Designing a minibinder against a Sphingomonadales nuclease

The starting design was a helical minibinder of 72 residues, directed at a nuclease from Sphingomonadales. All structures here were computed, and the effect of each sequence change was inferred from the modelled interface rather than measured.

Target sequence: MRRRFGSRGRGRRTKSWLVWLATAVMLAATLWLTGRPTARGDAISIEHRWTICGERRSAACVIDGDTVAIGKRRIRLTGYDSPELDGACAEESARARDARALLADWLNRGPVMVDGGNNPPRDRYGRELRAARRITPDGEEWLADWMIERGVAEGDGWIAAHINWCE

Starting binder: MRLPAFLRRRQERYAERLDELPLGDFEGFLRVWLDFVEDMRRDGQPSPRRREQYLYVFFVVFHGYFHRVLAQ

The binder's second and third helices lay against a largely hydrophobic helix near the target's N terminus. From the second, Phe29, Trp33 and Val37 covered target Met26, Ala29 and Leu33. From the third, Phe58, Phe59, His63, Phe66, His67 and Leu70 lined the target from Val19 to Leu27, with His63 hydrogen-bonded to target Thr23. Binder Met40 and Tyr54 reached target Trp158 in a distant loop. Target Arg40 formed a salt bridge with binder Glu38 but also sat close to the like charges of binder Arg41 and Arg42.

Design 1. W33Y, in the binder's second helix, outperformed the starting design in silico by a wide margin. The tryptophan had rested on target Met26, Ala29 and Leu33 and hydrogen-bonded to Thr30. The tyrosine kept Met26 and bonded to both the side chain and backbone of Thr30. The binder also shifted, bringing its Phe6 onto target Ile148 and Gly155 and its Arg9 into a salt bridge with target Glu154. The smaller ring may have allowed this seating, which engaged the first helix. This design became the current lead.

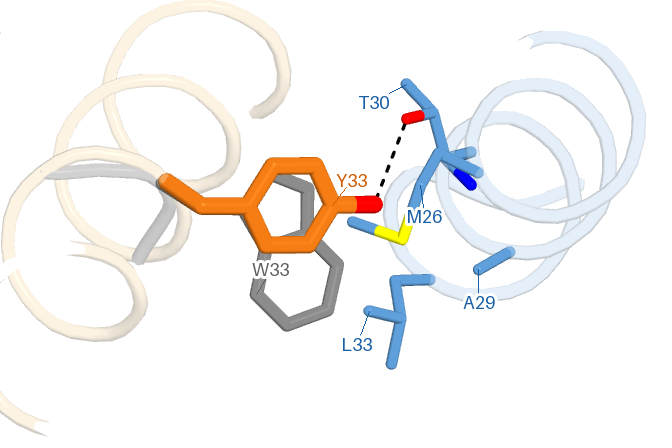
W33Y by target Met26, Ala29, Thr30 and Leu33, with the old binder laid onto the new pose; in the close-ups the old side chain is gray, the new one orange and target residues blue. The close-ups each come from a single predicted structure, whose polar contacts are dashed; the text follows the consensus of the predictions, so the two can differ.

Design 2. S47D, in the loop between the binder's second and third helices, was strongly disfavored by the calculation. The serine had lain against target Trp142 and hydrogen-bonded to Asp145, whereas the aspartate only grazed Ala131 and Trp142. Salt bridges from binder Arg9 and Arg49 to target Glu154 and Glu149 also disappeared. Replacing a hydroxyl with a carboxylate beside an acidic partner probably pushed the loop away.

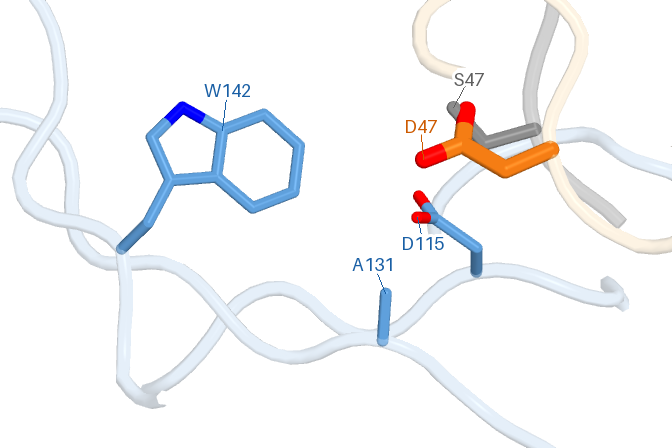
S47D with target Asp115, Ala131 and Trp142, the old binder overlaid on the new pose.

Design 3. Q45A, in the same loop, underperformed the current lead in silico. The glutamine had only brushed target Thr34 and Thr38, and the alanine made similarly faint contact with Arg40. Binder Arg10 lost its hydrogen bond to the backbone of target Asp156, while binder Arg42 gained one. These exchanges do not clearly explain the decline.

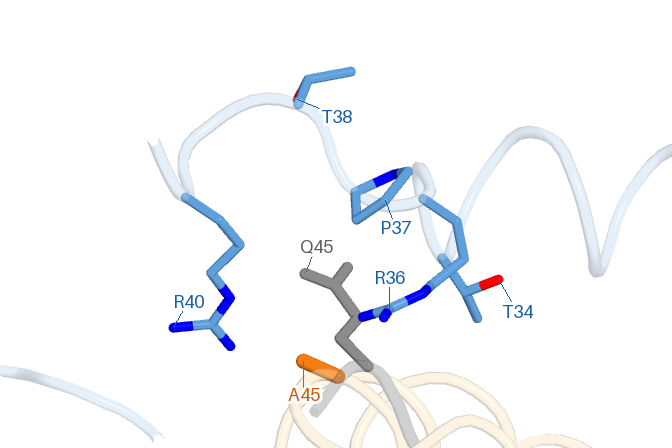
Q45A with target Thr34, Pro37, Thr38 and Arg40.

Design 4. F58Y, in the third helix, was predicted to be severely damaging. The phenylalanine had packed against target Met26 and Leu27, and with tyrosine the complex could no longer be modelled with confidence. A hydroxyl adds length and needs a polar partner, so it plausibly fitted this greasy patch poorly.

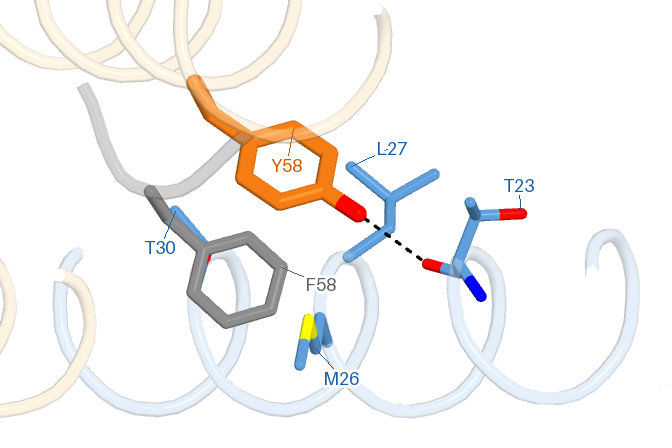
F58Y with target Thr23, Met26, Leu27 and Thr30.

Design 5. P46K in the loop, together with F66V in the third helix, was expected to hurt considerably. The proline had rested on target Trp142, but the lysine merely skimmed Arg40. The valine reached only target Val19, where the phenylalanine had covered Ala22, Thr23 and Met26. The binder moved, and its Phe6 and Arg9 lost their contacts. Both sites gave up packing, so this design could not apportion the blame.

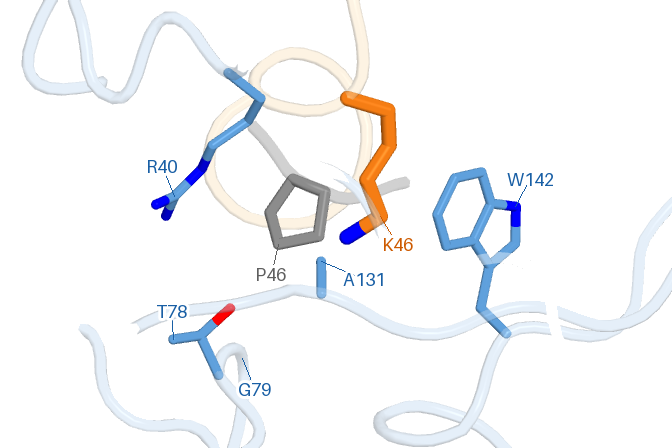
P46K with target Arg40, Thr78, Gly79 and Trp142.

Design 6. R17P, in the first helix, was disfavored relative to the current lead. Neither residue made lasting contact with the target, yet the binder repositioned. Its Leu21 and Val32 settled on target Trp158, while Phe6 and Arg9 let go of their partners. Proline lacks the backbone amide hydrogen a helix needs, so it may have distorted the segment presenting those two residues.

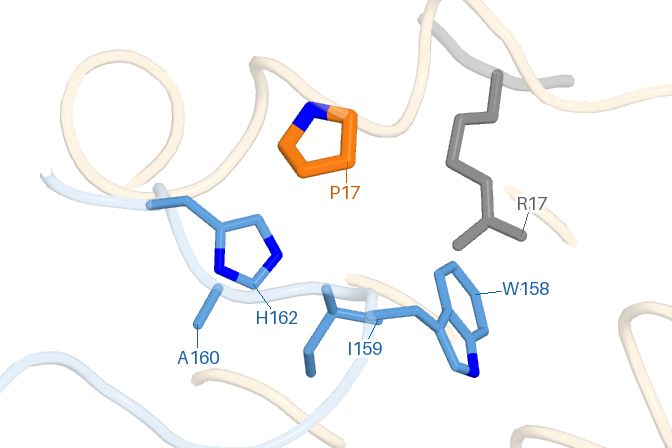
R17P with target Trp158, Ile159, Ala160 and His162, the old binder overlaid on the new pose.

Design 7. The calculation ranked D35N, in the second helix, below the current lead. The aspartate had no stable partner on the target, and the neutral asparagine packed against Trp158. However, the accompanying shift broke the salt bridge from binder Arg9 to target Glu154 and the hydrogen bond from binder Ser47 to target Asp145. The new contact apparently did not repay those losses.

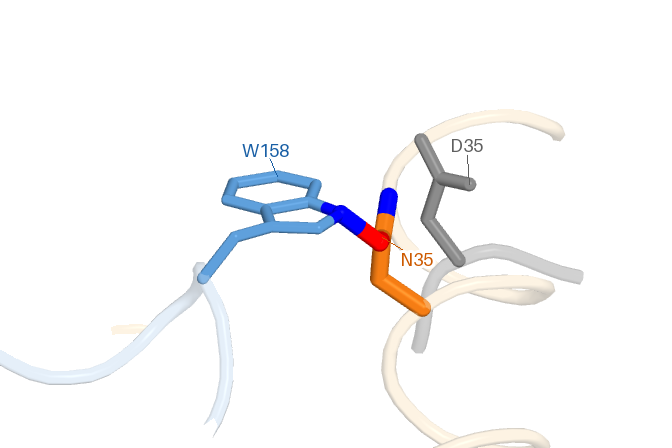
D35N with target Trp158.

Design 8. L55Y, in the third helix, was predicted to be damaging. Leucine and tyrosine both packed against target Leu31, so the contacts offer no clear explanation. The larger, more polar ring may simply have suited this aliphatic surface less well.

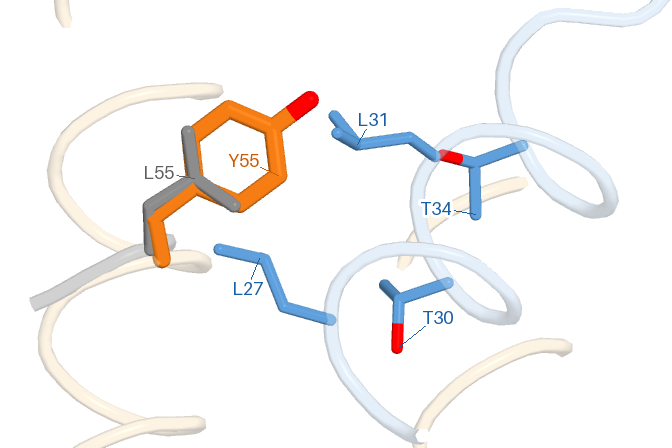
L55Y with target Leu27, Thr30, Leu31 and Thr34.

Design 9. F36Y in the second helix and F58I in the third together underperformed badly in silico. Binder Phe36 had made only glancing contact with target Thr30, while Phe58 had covered target Met26 and Leu27. No reliable binding arrangement emerged for the new pair. A beta-branched isoleucine may be a poor substitute for the flat ring at position 58, but either change could have been responsible.

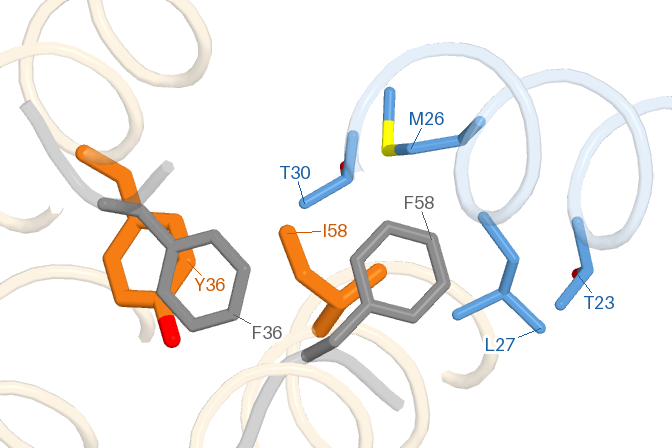
F58I and F36Y with target Thr23, Met26, Leu27 and Thr30.

Design 10. R10E, in the first helix, was heavily disfavored. The arginine had hydrogen-bonded to the backbone of target Asp156. The glutamate instead formed a salt bridge with target Arg124, in a shifted pose that cost binder Phe6 and Arg9 their contacts. A negative charge was probably unwelcome near target Glu154 and Asp156, and finding a partner elsewhere did not compensate.

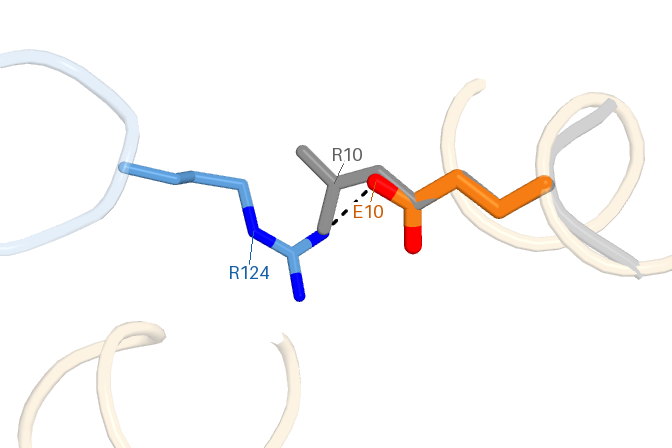
R10E with target Arg124, the old binder overlaid on the new pose.

Design 11. Combining R42H in the second helix with P48W at the start of the third was predicted to do substantial harm. The arginine had packed on target Gly157 and the proline on Trp142, and neither replacement held a steady contact. As the binder moved, its Arg9 and Arg10 also lost their polar links to target Glu154 and Asp156. The two changes' contributions could not be separated.

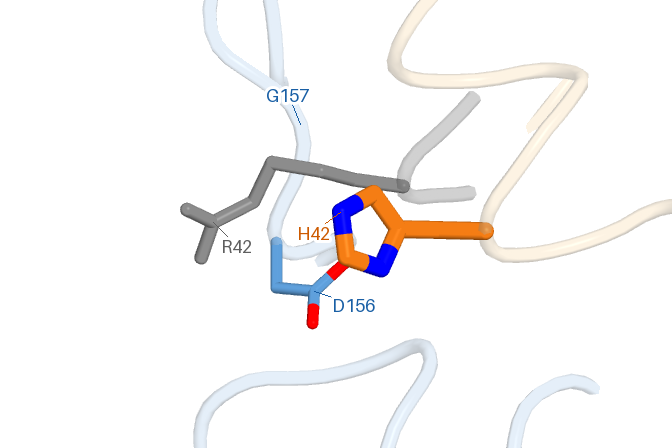
R42H with target Asp156 and Gly157.

Design 12. P48S on its own fell far below the current lead in silico. The serine did not replace the proline's contact with target Trp142, the pose changed, and binder Phe6 and Arg9 disengaged. Proline fits well at the start of a helix and offers a compact ring to an aromatic face, and both properties may have mattered here.

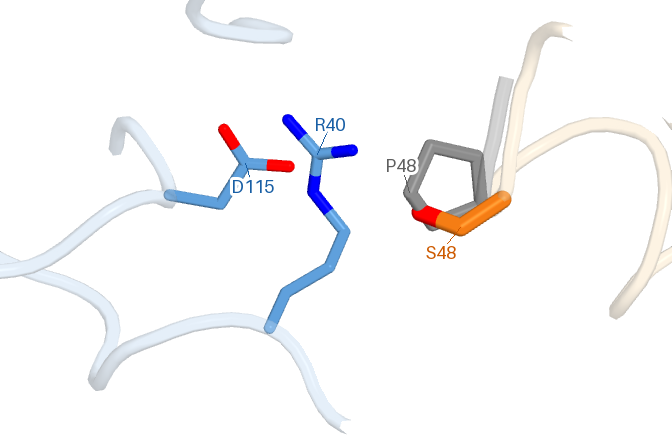
P48S with target Arg40 and Asp115, the old binder overlaid on the new pose.

Design 13. Y33R and D43H, both in the second helix, were expected to hurt markedly. The arginine retained none of the tyrosine's contacts with target Met26 and Thr30. The histidine met target Thr78, whereas the aspartate had hydrogen-bonded to the backbone of Asp156. The binder shifted, engaging target Trp158 and Ile159 through its Arg17 but releasing Phe6 and Arg9. Putting a charge against the hydrophobic target helix was a plausible cause, though D43H may have contributed.

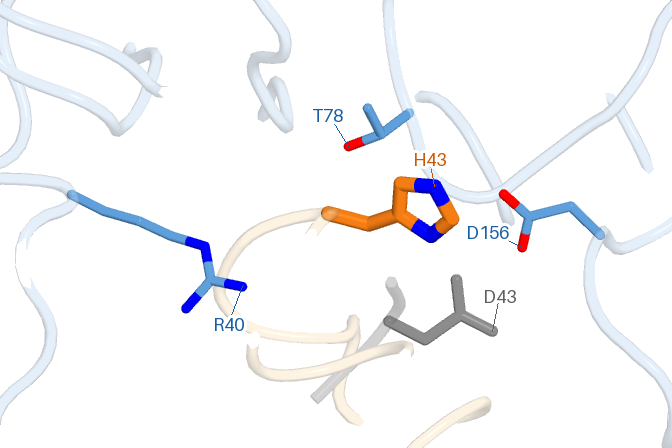
D43H with target Arg40, Thr78 and Asp156, the old binder overlaid on the new pose.

Design 14. P48F was strongly disfavored by the calculation. The phenylalanine packed on target Pro37, Ala39 and Arg40 instead of Trp142, and the displaced binder again lost its Phe6 and Arg9 contacts. With serine and tryptophan also having failed to hold target Trp142, position 48 seemed to depend on proline's shape more than on hydrophobic bulk.

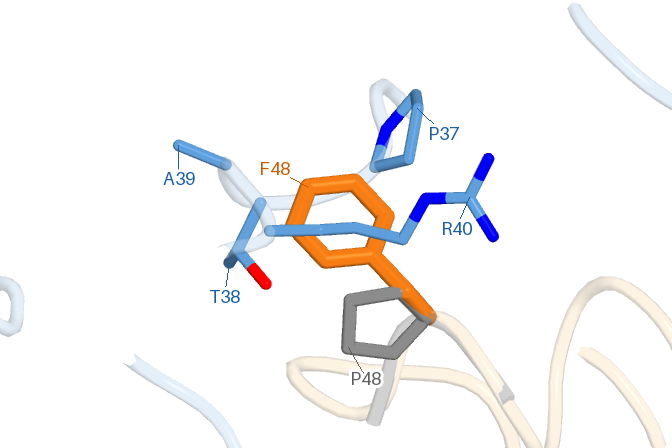
P48F with target Pro37, Thr38, Ala39 and Arg40, the old binder overlaid on the new pose.

Design 15. V37F in the second helix, paired with L70F in the third, underperformed in silico. Both rings broadened their contacts: position 37 added target Thr34 to Leu33, and position 70 added target Leu18 and Ala22 to Val19. Binder Tyr33, however, lost its hydrogen bond to the backbone of target Thr30. The extra bulk may have disturbed the fit between the helices, although the contacts leave the cause uncertain.

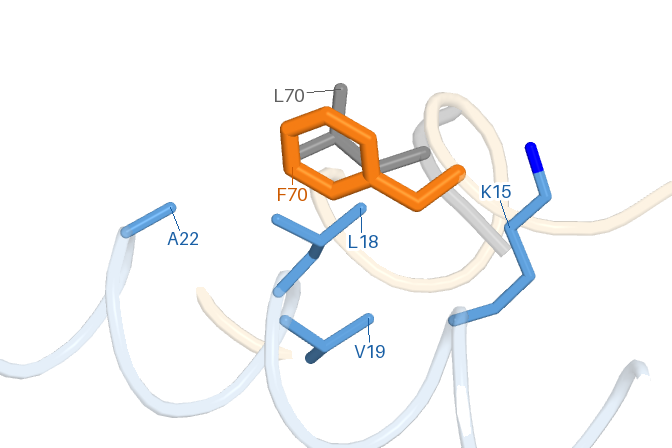
L70F with target Lys15, Leu18, Val19 and Ala22.

Design 16. P46K, this time alone, was predicted to be very damaging. The lysine kept only marginal contact with target Trp142, where the proline had packed, and the binder slid away from its Phe6 and Arg9 contacts. This change was therefore enough for a large decline without F66V. A positive charge may be poorly placed in the neighborhood of target Arg40.

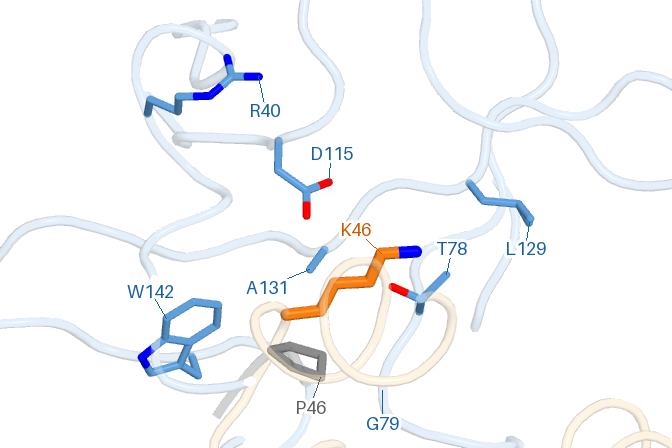
P46K with target Arg40, Thr78, Gly79 and Trp142.

Design 17. R10M in the first helix, with P46Q in the loop, was predicted to be advantageous. The methionine exchanged the arginine's hydrogen bond to the target Asp156 backbone for packing on Ala160. The glutamine left the proline's place on target Trp142, packed on Gly79 and hydrogen-bonded through its own backbone to Arg40. Binder Pro4, Asp43 and Arg50 gained contacts with target Ile148, Gly157 and Gly79, respectively. Uncharged side chains may suit both sites better than the glutamate and lysine tried earlier, but neither change could be credited alone. Both were carried forward in the new current lead.

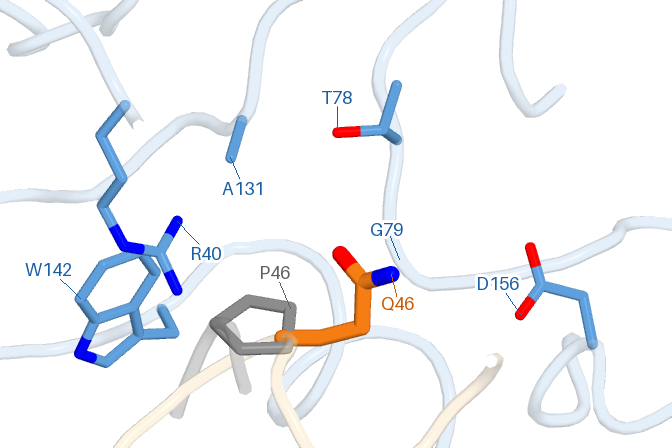
P46Q with target Arg40, Thr78, Gly79 and Trp142.

Design 18. Y14L, in the first helix, outperformed that lead in silico. The tyrosine had made only fleeting contact with target Ile159 and Ala160, whereas the leucine packed against Ile159. Binder Arg9 also gained a hydrogen bond to the backbone of target Ala161. A compact aliphatic side chain probably let the helix settle more closely on this loop. The change was kept, making this the current lead.

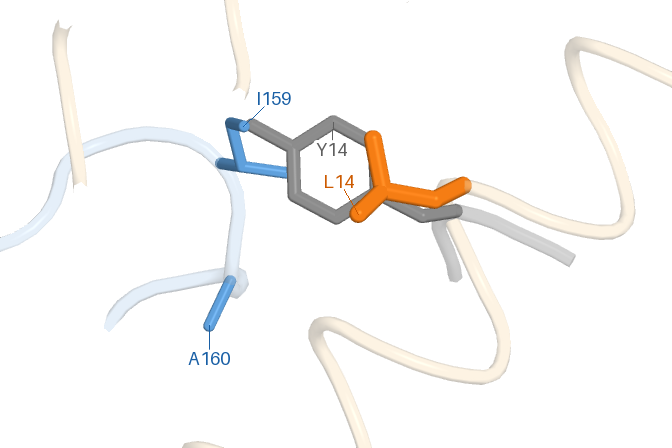
Y14L with target Ile159 and Ala160.

Design 19. Y33F was predicted to be tolerated, performing about as well as the current lead. The phenylalanine gave up the tyrosine's hydrogen bonds to target Thr30 but packed on Met26, Ala29 and Thr30. The hydroxyl thus appeared dispensable, suggesting that the gain over tryptophan owed more to ring size and shape. With no clear improvement, tyrosine was retained.

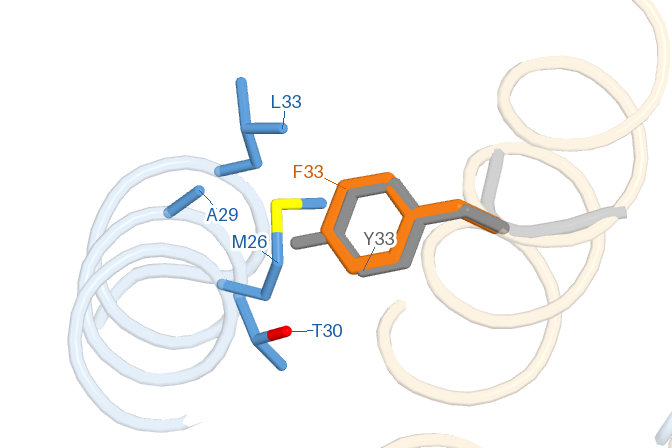
Y33F with target Met26, Ala29, Thr30 and Leu33.

The best design overall was design 18, which carried W33Y, R10M, P46Q and Y14L. It far outperformed the starting design in silico, and its interface was modelled with confidence.

Final binder: MRLPAFLRRMQERLAERLDELPLGDFEGFLRVYLDFVEDMRRDGQQSPRRREQYLYVFFVVFHGYFHRVLAQ

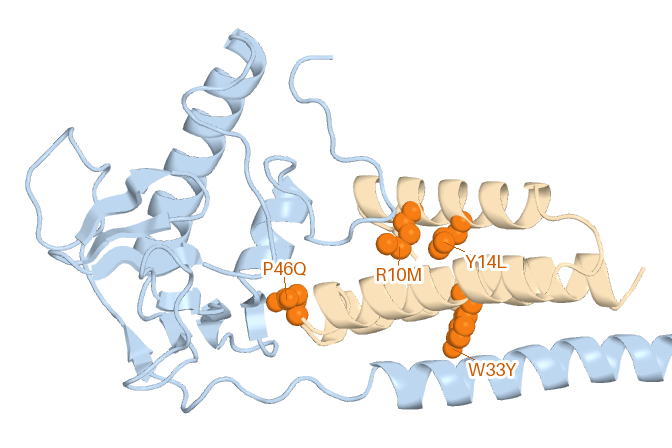
The final complex, with the target pale blue, the binder pale orange and the side chains that differ from the start shown as orange spheres.

Along the target helix from Val19 to Thr34, the predictions favor closely fitted, mostly hydrophobic side chains. These include tyrosine or phenylalanine at binder position 33, leucine at 55 and phenylalanine at 58, flanked by Phe29, Phe59, His63 and Phe66. Extra bulk or polarity on this face was generally disfavored, even when it added contacts.

Around target Ile148 and the loop from Glu154 to Ala161, the predictions favor an intact first helix with nonpolar residues at binder positions 6, 10 and 14, and Arg9 paired with target Glu154. In the final model, binder Asp39 and Asp43 also hydrogen-bonded to that loop's backbone. Between these regions, the favored arrangement has binder Ser47 bonded to target Asp145, Pro48 on target Trp142, and Arg49 and Arg50 paired with target Glu149 and Asp145. Glutamine at 46 was favored in company with methionine at 10.

The calculations argue against acidic residues at binder positions 10 and 47, lysine at 46, proline at 17 and replacement of Pro48. Many disfavored changes shifted the whole binder and dislodged its Phe6 and Arg9, so a new local contact is expected to help mainly when the rest of the interface stays seated.